A minibinder on the strands and loops of a THAP4-like beta-barrel

A leucine projects from one strand of the target, offering a hydrophobic foothold in a site that also holds glycines, aromatic rings and acidic side chains. The target is a THAP4-like heme-binding beta-barrel domain-containing protein from Actinomycetota, and the binder is a 77-residue miniprotein. All structures and binding outcomes here are computer predictions from a modelled interface, not measurements.

Target sequence: MLGPRVGPQWLCHSVNMTNDSQLRRLVGTWRGEGLGCYPTIADFGYTDEITFTDTGRPFLHFVQRTSIDGQPRHTETGYWRMPNPDAVEVVIALPSGQAERGSGTCRTDDDGALVVHTDASVQNTPTAKRVDRVVRSVRVEGDRMHYEVFMEAVGQGLALHLSSELTRQPSGA

Starting binder sequence: NPNLQRQIERAMRRKDLTPEERAELARADRGELTPKAAHRALVRIARRKDSASGGRAAQSDDAPIGDGSNLERRLRR

Predicted structure:
């Protein structure tokens, strides 16, 4: 069983591989519209694009990009990891100076929807605005995604920050 | 739905709603719009900018999504 010359096995750390995790239902490019809010700011609307890429390994590469009035605004990137079929872990970096490390659950509910929930602690660079905690809630029904981000930041308790309604884009155009 | 309902209630408290926007939000509040339609209405209202008379648009443009922070304070004095 120890085949270091057989690359696939040692390259793929997880023994109970990709087919056991519902997290792969996130794979694709998702586009739509979102509403931003927080107790300290006025509401704003944004256009949202989220891409989850299958890496062939027990994690997905995640990129989110938003725009407002056609101008790029925010981006995030990181990995959503599959430690076992019912769990998820996240490591996510933001150019605003936050690094998130979190974990949570991944399941299919009684309606057949994928439900993912993560809860992350945050490390801030010295000049970043303080964010302490980020909770994400993702629901996928077919080609529709509801994506919510809750944030504990700048002296506020955990509160909804982003809410996006997205549709999976056709692959290859 | 509790988060969507809270967003509707927050939007209905805006002082700058047009009569058409207020009527649409009232329909959402009564459950007469689908969740997707209600969300789209909220986004449209949030994107609408005040008139050129210098409303709150600069704050919205300067608040990056994802950090939740206030607009950058460049002005002194």

That leucine, target Leu35, meets Gln7 from the binder's first helix and Leu42 and Val43 from its third. The third helix also lays His39, Ala46 and Arg47 against the barrel, and the long loop after it makes further contacts. Each mutant is compared with its parent, the best design up to that point.

Changing binder Asp61 to Glu leaves predicted binding essentially unchanged. Neither acid holds a steady contact with the target from this loop position, so the extra methylene has no evident role. The binder shifts and its Asn3 loses touch with target Glu148, at little apparent cost. The parent is kept.

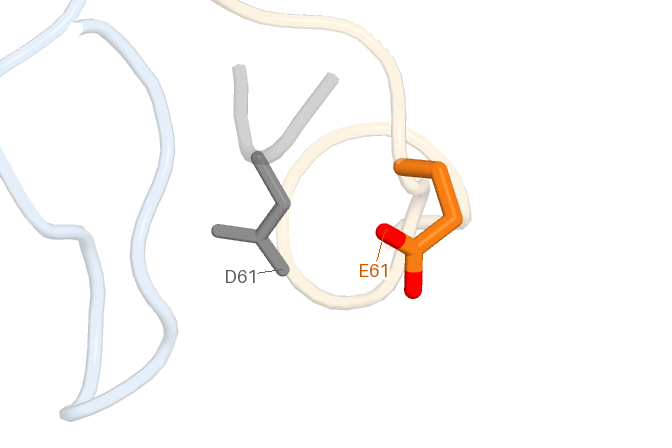
Binder Asp61 to Glu, with the old binder overlaid on the new pose, the old side chain gray and the new one orange; target residues, blue in close-ups, are too distant to appear here. Only one of the repeated predictions is pictured each time, with dashes for its possible hydrogen bonds; the description keeps to bonds found in a majority of the models.

Replacing binder Val43 with Ser brings a large predicted loss. From the third helix, valine rests against target Glu33, Gly34 and Leu35, whereas the serine mutant cannot be placed reliably on the target. Glycine leaves the strand's backbone exposed, and a branched hydrocarbon probably covers this spot and the adjacent leucine much better than a small hydroxyl-bearing side chain. Valine stays.

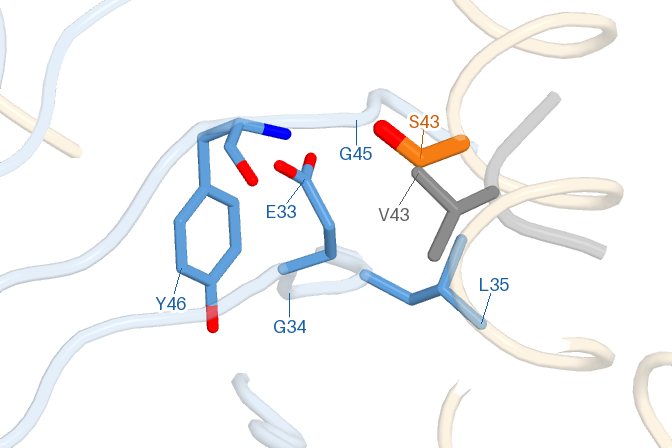
Binder Val43 to Ser, with target Glu33, Gly34, Leu35, Gly45 and Tyr46.

The mutant with binder Arg47 to His comes out far behind in the prediction. One helical turn beyond Val43, arginine forms a salt bridge with target Glu33, lies along Gly45 and Tyr46, and hydrogen-bonds to Thr47 and the Tyr46 backbone. Histidine yields no dependable model of the complex. Shorter and mostly uncharged, it presumably cannot supply the same combination of reach and charge, and it is not kept.

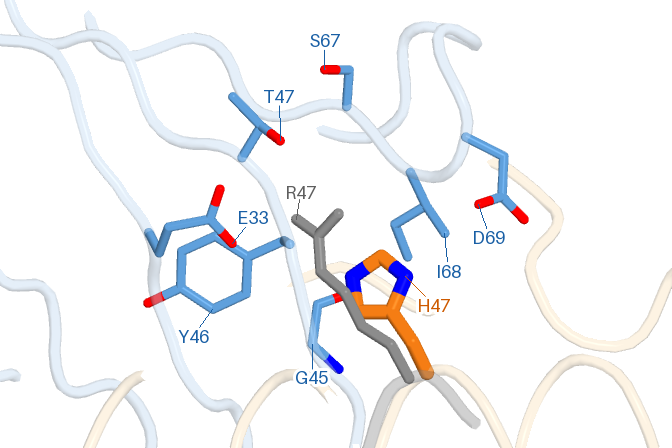
Binder Arg47 to His, among target residues including Glu33, Gly45, Tyr46 and Thr47.

With binder Ser51 to Arg, predicted binding is improved. Serine, further along the third helix, has no lasting partner, while arginine forms a salt bridge with target Asp69. The binder also repositions, bringing its loop residue Ala57 against target Ala42 and Phe44, and its Ala58 against Phe44. The gain may come from both the charge pair and this new packing. The mutant becomes the parent.

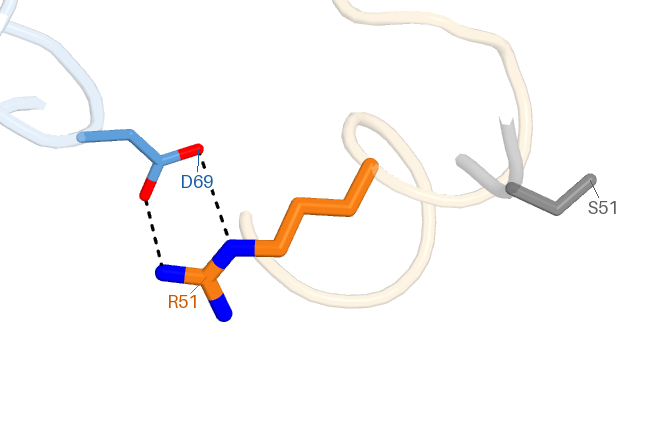
Binder Ser51 to Arg beside target Asp69, with the old binder overlaid on the new pose.

Binder Lys36 to Arg is predicted to improve binding. In the current parent, this third-helix lysine makes no steady contact. Arginine lies against target Arg144 and Glu165 and forms a salt bridge with the glutamate. Two positive charges are now close, but flat guanidinium groups can tolerate each other, especially beside an acid, which may explain the result. Arg36 is carried forward.

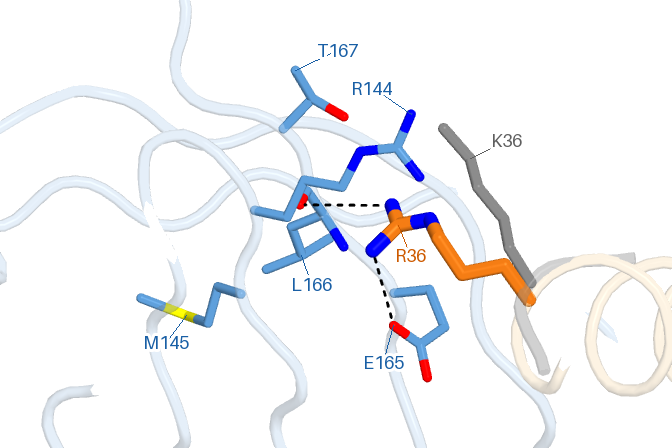
Binder Lys36 to Arg, with target Arg144, Glu165 and their neighbours.

Predicted binding is weaker for binder Arg47 to Lys. Lysine preserves the salt bridge to target Glu33 and the packing against Gly45 and Tyr46, but gives up the hydrogen bonds to Thr47 and the Tyr46 backbone. Some contacts of the binder's first helix and loop change too. Positive charge alone seems insufficient here, and arginine, with its broader array of donors, remains.

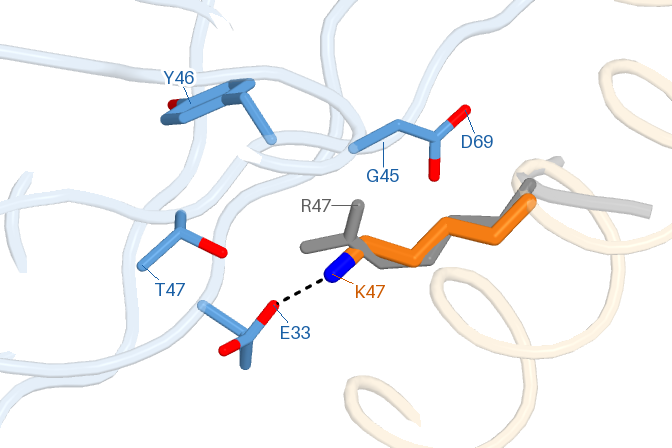
Binder Arg47 to Lys, with target Glu33, Gly45, Tyr46, Thr47 and Asp69.

Changing binder Ala46 to Gly greatly reduces predicted binding. Alanine sits against target Asp43 and Phe44, whereas glycine only grazes these residues and Gly45. Removing the methyl group probably loosens a close fit, and glycine's flexibility may also weaken the third helix. New contacts elsewhere, including binder Asp50 against target Phe44, do not compensate, so alanine is retained.

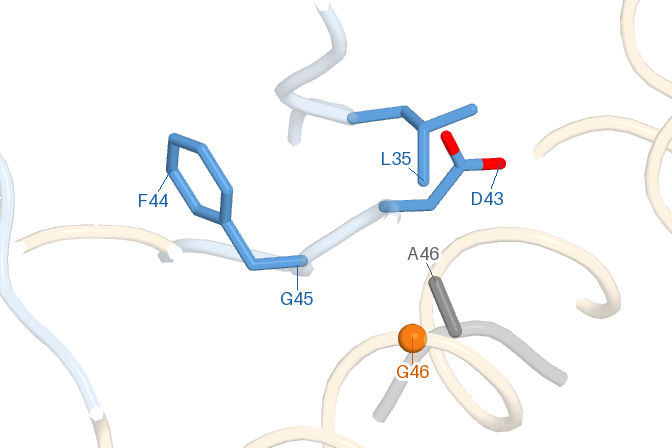
Binder Ala46 to Gly, with target Leu35, Asp43, Phe44 and Gly45.

Binder Gln5 to Arg comes out about level with the parent in the prediction. Neither side chain engages the target steadily from this first-helix position. Even at a site rich in acids, added positive charge seems to offer little without a partner. The replacement is set aside.

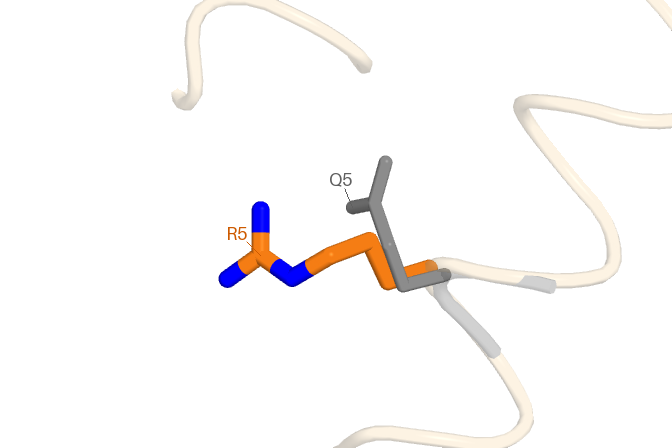
Binder Gln5 to Arg, with no target residue near enough to show.

For binder Gln59 to Trp, predicted binding is much the same as before. The loop glutamine only brushes target Arg73, and the indole packs against it, a common pairing for an aromatic ring. However, binder Ala57 and Ala58 leave target Phe44, and binder Arg36 loses its salt bridge to target Glu165. These changes may cancel, and the parent stands.

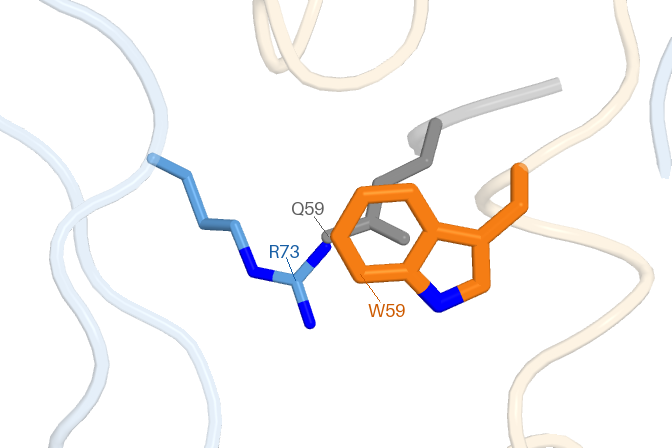
Binder Gln59 to Trp beside target Arg73.

Replacing binder His39 with Lys is predicted to impair binding severely. On the third helix, histidine fits against target Gly34, Ser164 and Glu165 and hydrogen-bonds to the Ser163 backbone. No trustworthy bound arrangement emerges for lysine. A compact, flat ring probably suits this shallow surface in a way that a flexible charged chain cannot, despite the nearby glutamate. Histidine is kept.

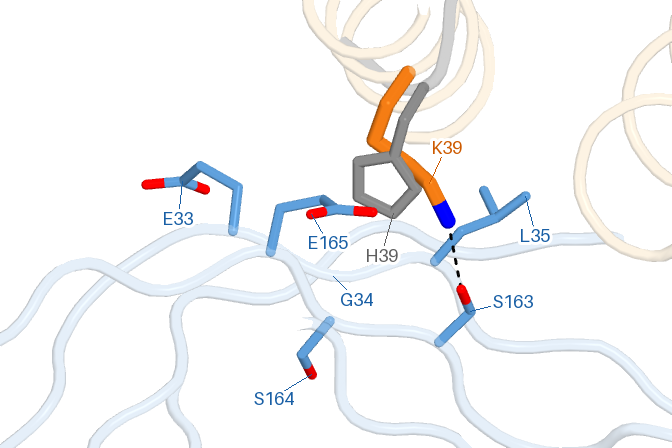
Binder His39 to Lys, with target Glu33 through Leu35 and Ser163 through Glu165.

Binder Arg47 to Thr gives a predicted loss. Threonine makes only glancing contact with target Gly45, giving up arginine's salt bridge to Glu33 and its hydrogen bonds to the strand. The binder shifts, and its Ala57 separates from target Ala42 and Phe44. The parent keeps arginine, whose length, charge and donors appear to work together. The contacts do not explain why histidine fares worse than threonine.

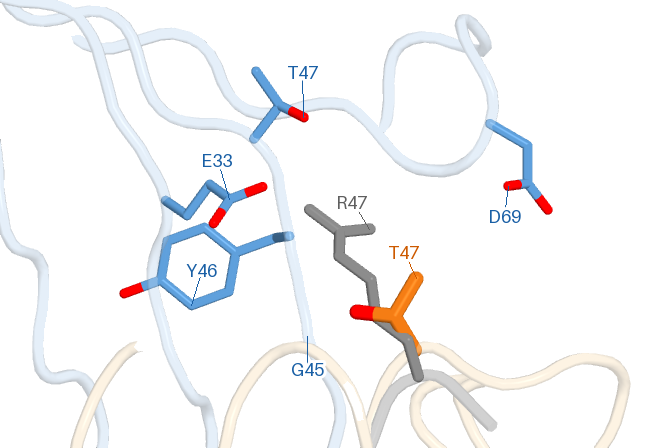
Binder Arg47 to Thr near target Glu33, Gly45, Tyr46 and Thr47, with the old binder overlaid on the new pose.

Changing binder Ala63 to Phe makes no appreciable difference to predicted binding. The loop alanine touches target Ile41 and hydrogen-bonds through its backbone to Lys129. Phenylalanine keeps Ile41 and reaches target Phe44 and His161, but the backbone bonds to Lys129 from both this position and binder Ser60 disappear. Wider packing seems to be traded for polar anchoring, and the replacement is not adopted.

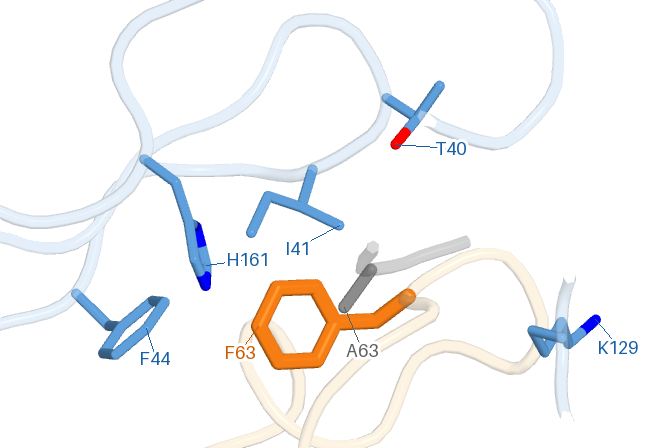
Binder Ala63 to Phe, with target Thr40, Ile41, Phe44, Lys129 and His161.

The mutant with binder Arg6 to Tyr comes out ahead in the prediction. Arginine has no settled contact at this first-helix position, while tyrosine rests on target Leu160, plausibly shielding its hydrocarbon from water. Binder Arg10 also gains contact with target Cys37 and a hydrogen bond to the Tyr38 backbone. These additions appear to outweigh the loss of the Arg36 salt bridge and of a hydrogen bond from binder Asn1 to target His146. This mutant takes over as parent.

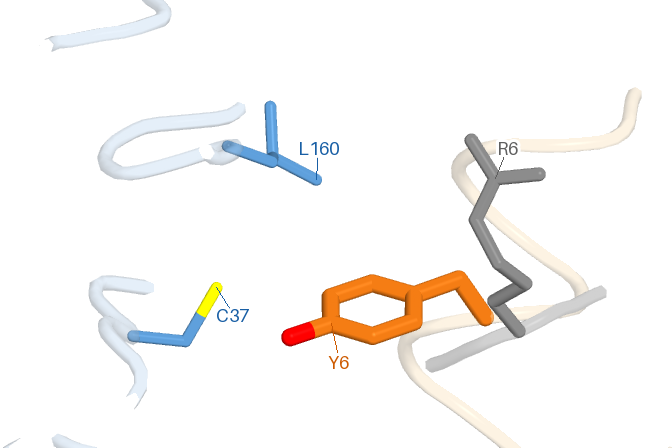
Binder Arg6 to Tyr, with target Cys37 and Leu160.

With binder Gln7 to Trp, predicted binding is reduced. Glutamine lies against target Leu35 and Leu160, and tryptophan extends that footprint to Gly36, Cys37 and Ser163. Yet binder Arg10 loses its hydrogen bonds to the backbone of target Tyr38 and Ile41, and binder Asn3 leaves target Phe150. Although binder Asn1 gains contacts, the bulky ring may disturb more along the first helix than it adds. Glutamine stays.

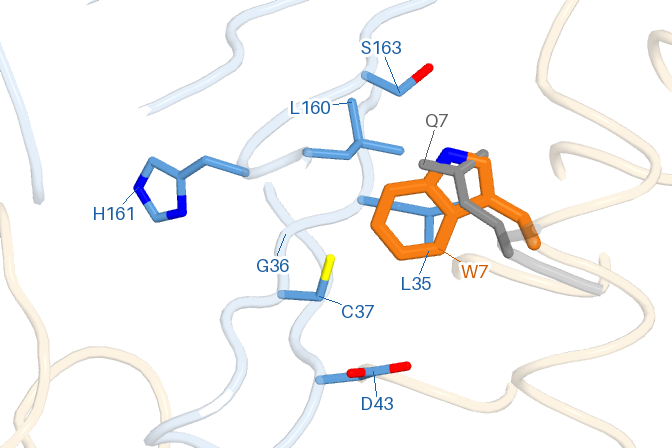
Binder Gln7 to Trp, among target residues including Leu35, Gly36, Cys37, Leu160 and Ser163.

Binder Asp61 to Asn falls behind in the prediction. Aspartate only skims target Lys129, and asparagine has no steady contact. As the binder moves, its Ser60 loses the backbone bond to Lys129, and its Ala57 and Ala58 leave target Phe44. Since glutamate is tolerated in an earlier parent, negative charge may help position the loop near the lysine, though direct contact gives little evidence for this. Aspartate is retained.

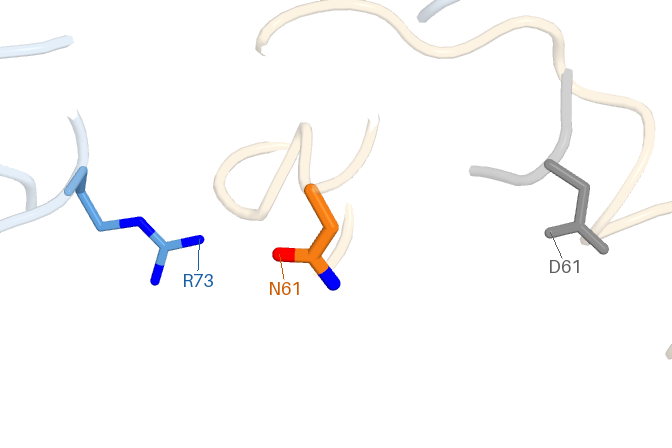
Binder Asp61 to Asn with target Arg73, the old binder overlaid on the new pose.

The best design of the series combines Arg6 to Tyr, Lys36 to Arg and Ser51 to Arg. Its predicted binding is much stronger than that of the starting binder, and its interface is modelled with confidence.

Final binder sequence: NPNLQYQIERAMRRKDLTPEERAELARADRGELTPRAAHRALVRIARRKDRASGGRAAQSDDAPIGDGSNLERRLRR

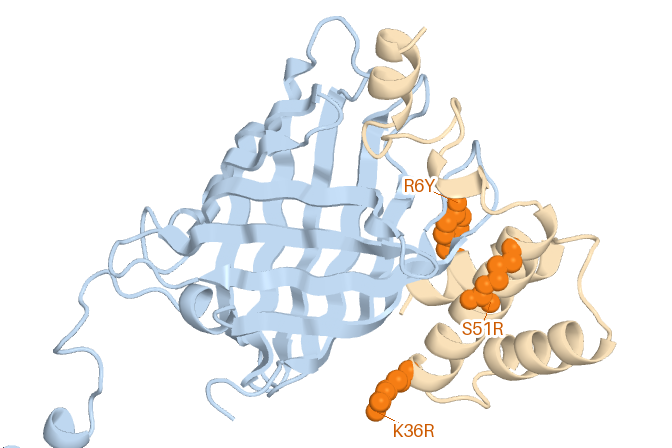
The whole final complex, with the target pale blue, the binder pale orange and the side chains that differ from the start as orange spheres.

Against this target, the predictions favor a binder helix fitted closely to the strands. Its key residues are His39, a flat ring that bonds to target backbone; Val43, a compact hydrophobe beside target Leu35; Ala46, a methyl group against target Asp43 and Phe44; and Arg47, which pairs with target Glu33 while hydrogen-bonding to a strand. Arginines at binder positions 36 and 51 are favored near target Glu165 and Asp69, though only the latter salt bridge persists in the final model. On the first helix, the preferred arrangement sets Tyr6 against target Leu160, with the modest Gln7 alongside and Arg10 reaching target Asp43 and the neighbouring loop backbone.

The predictions argue against serine at binder position 43, glycine at 46, lysine at 39, shorter substitutes for Arg47 and neutral asparagine at 61. They show no benefit from charge without a partner, or from large rings whose new packing comes at the expense of existing hydrogen bonds and loop contacts.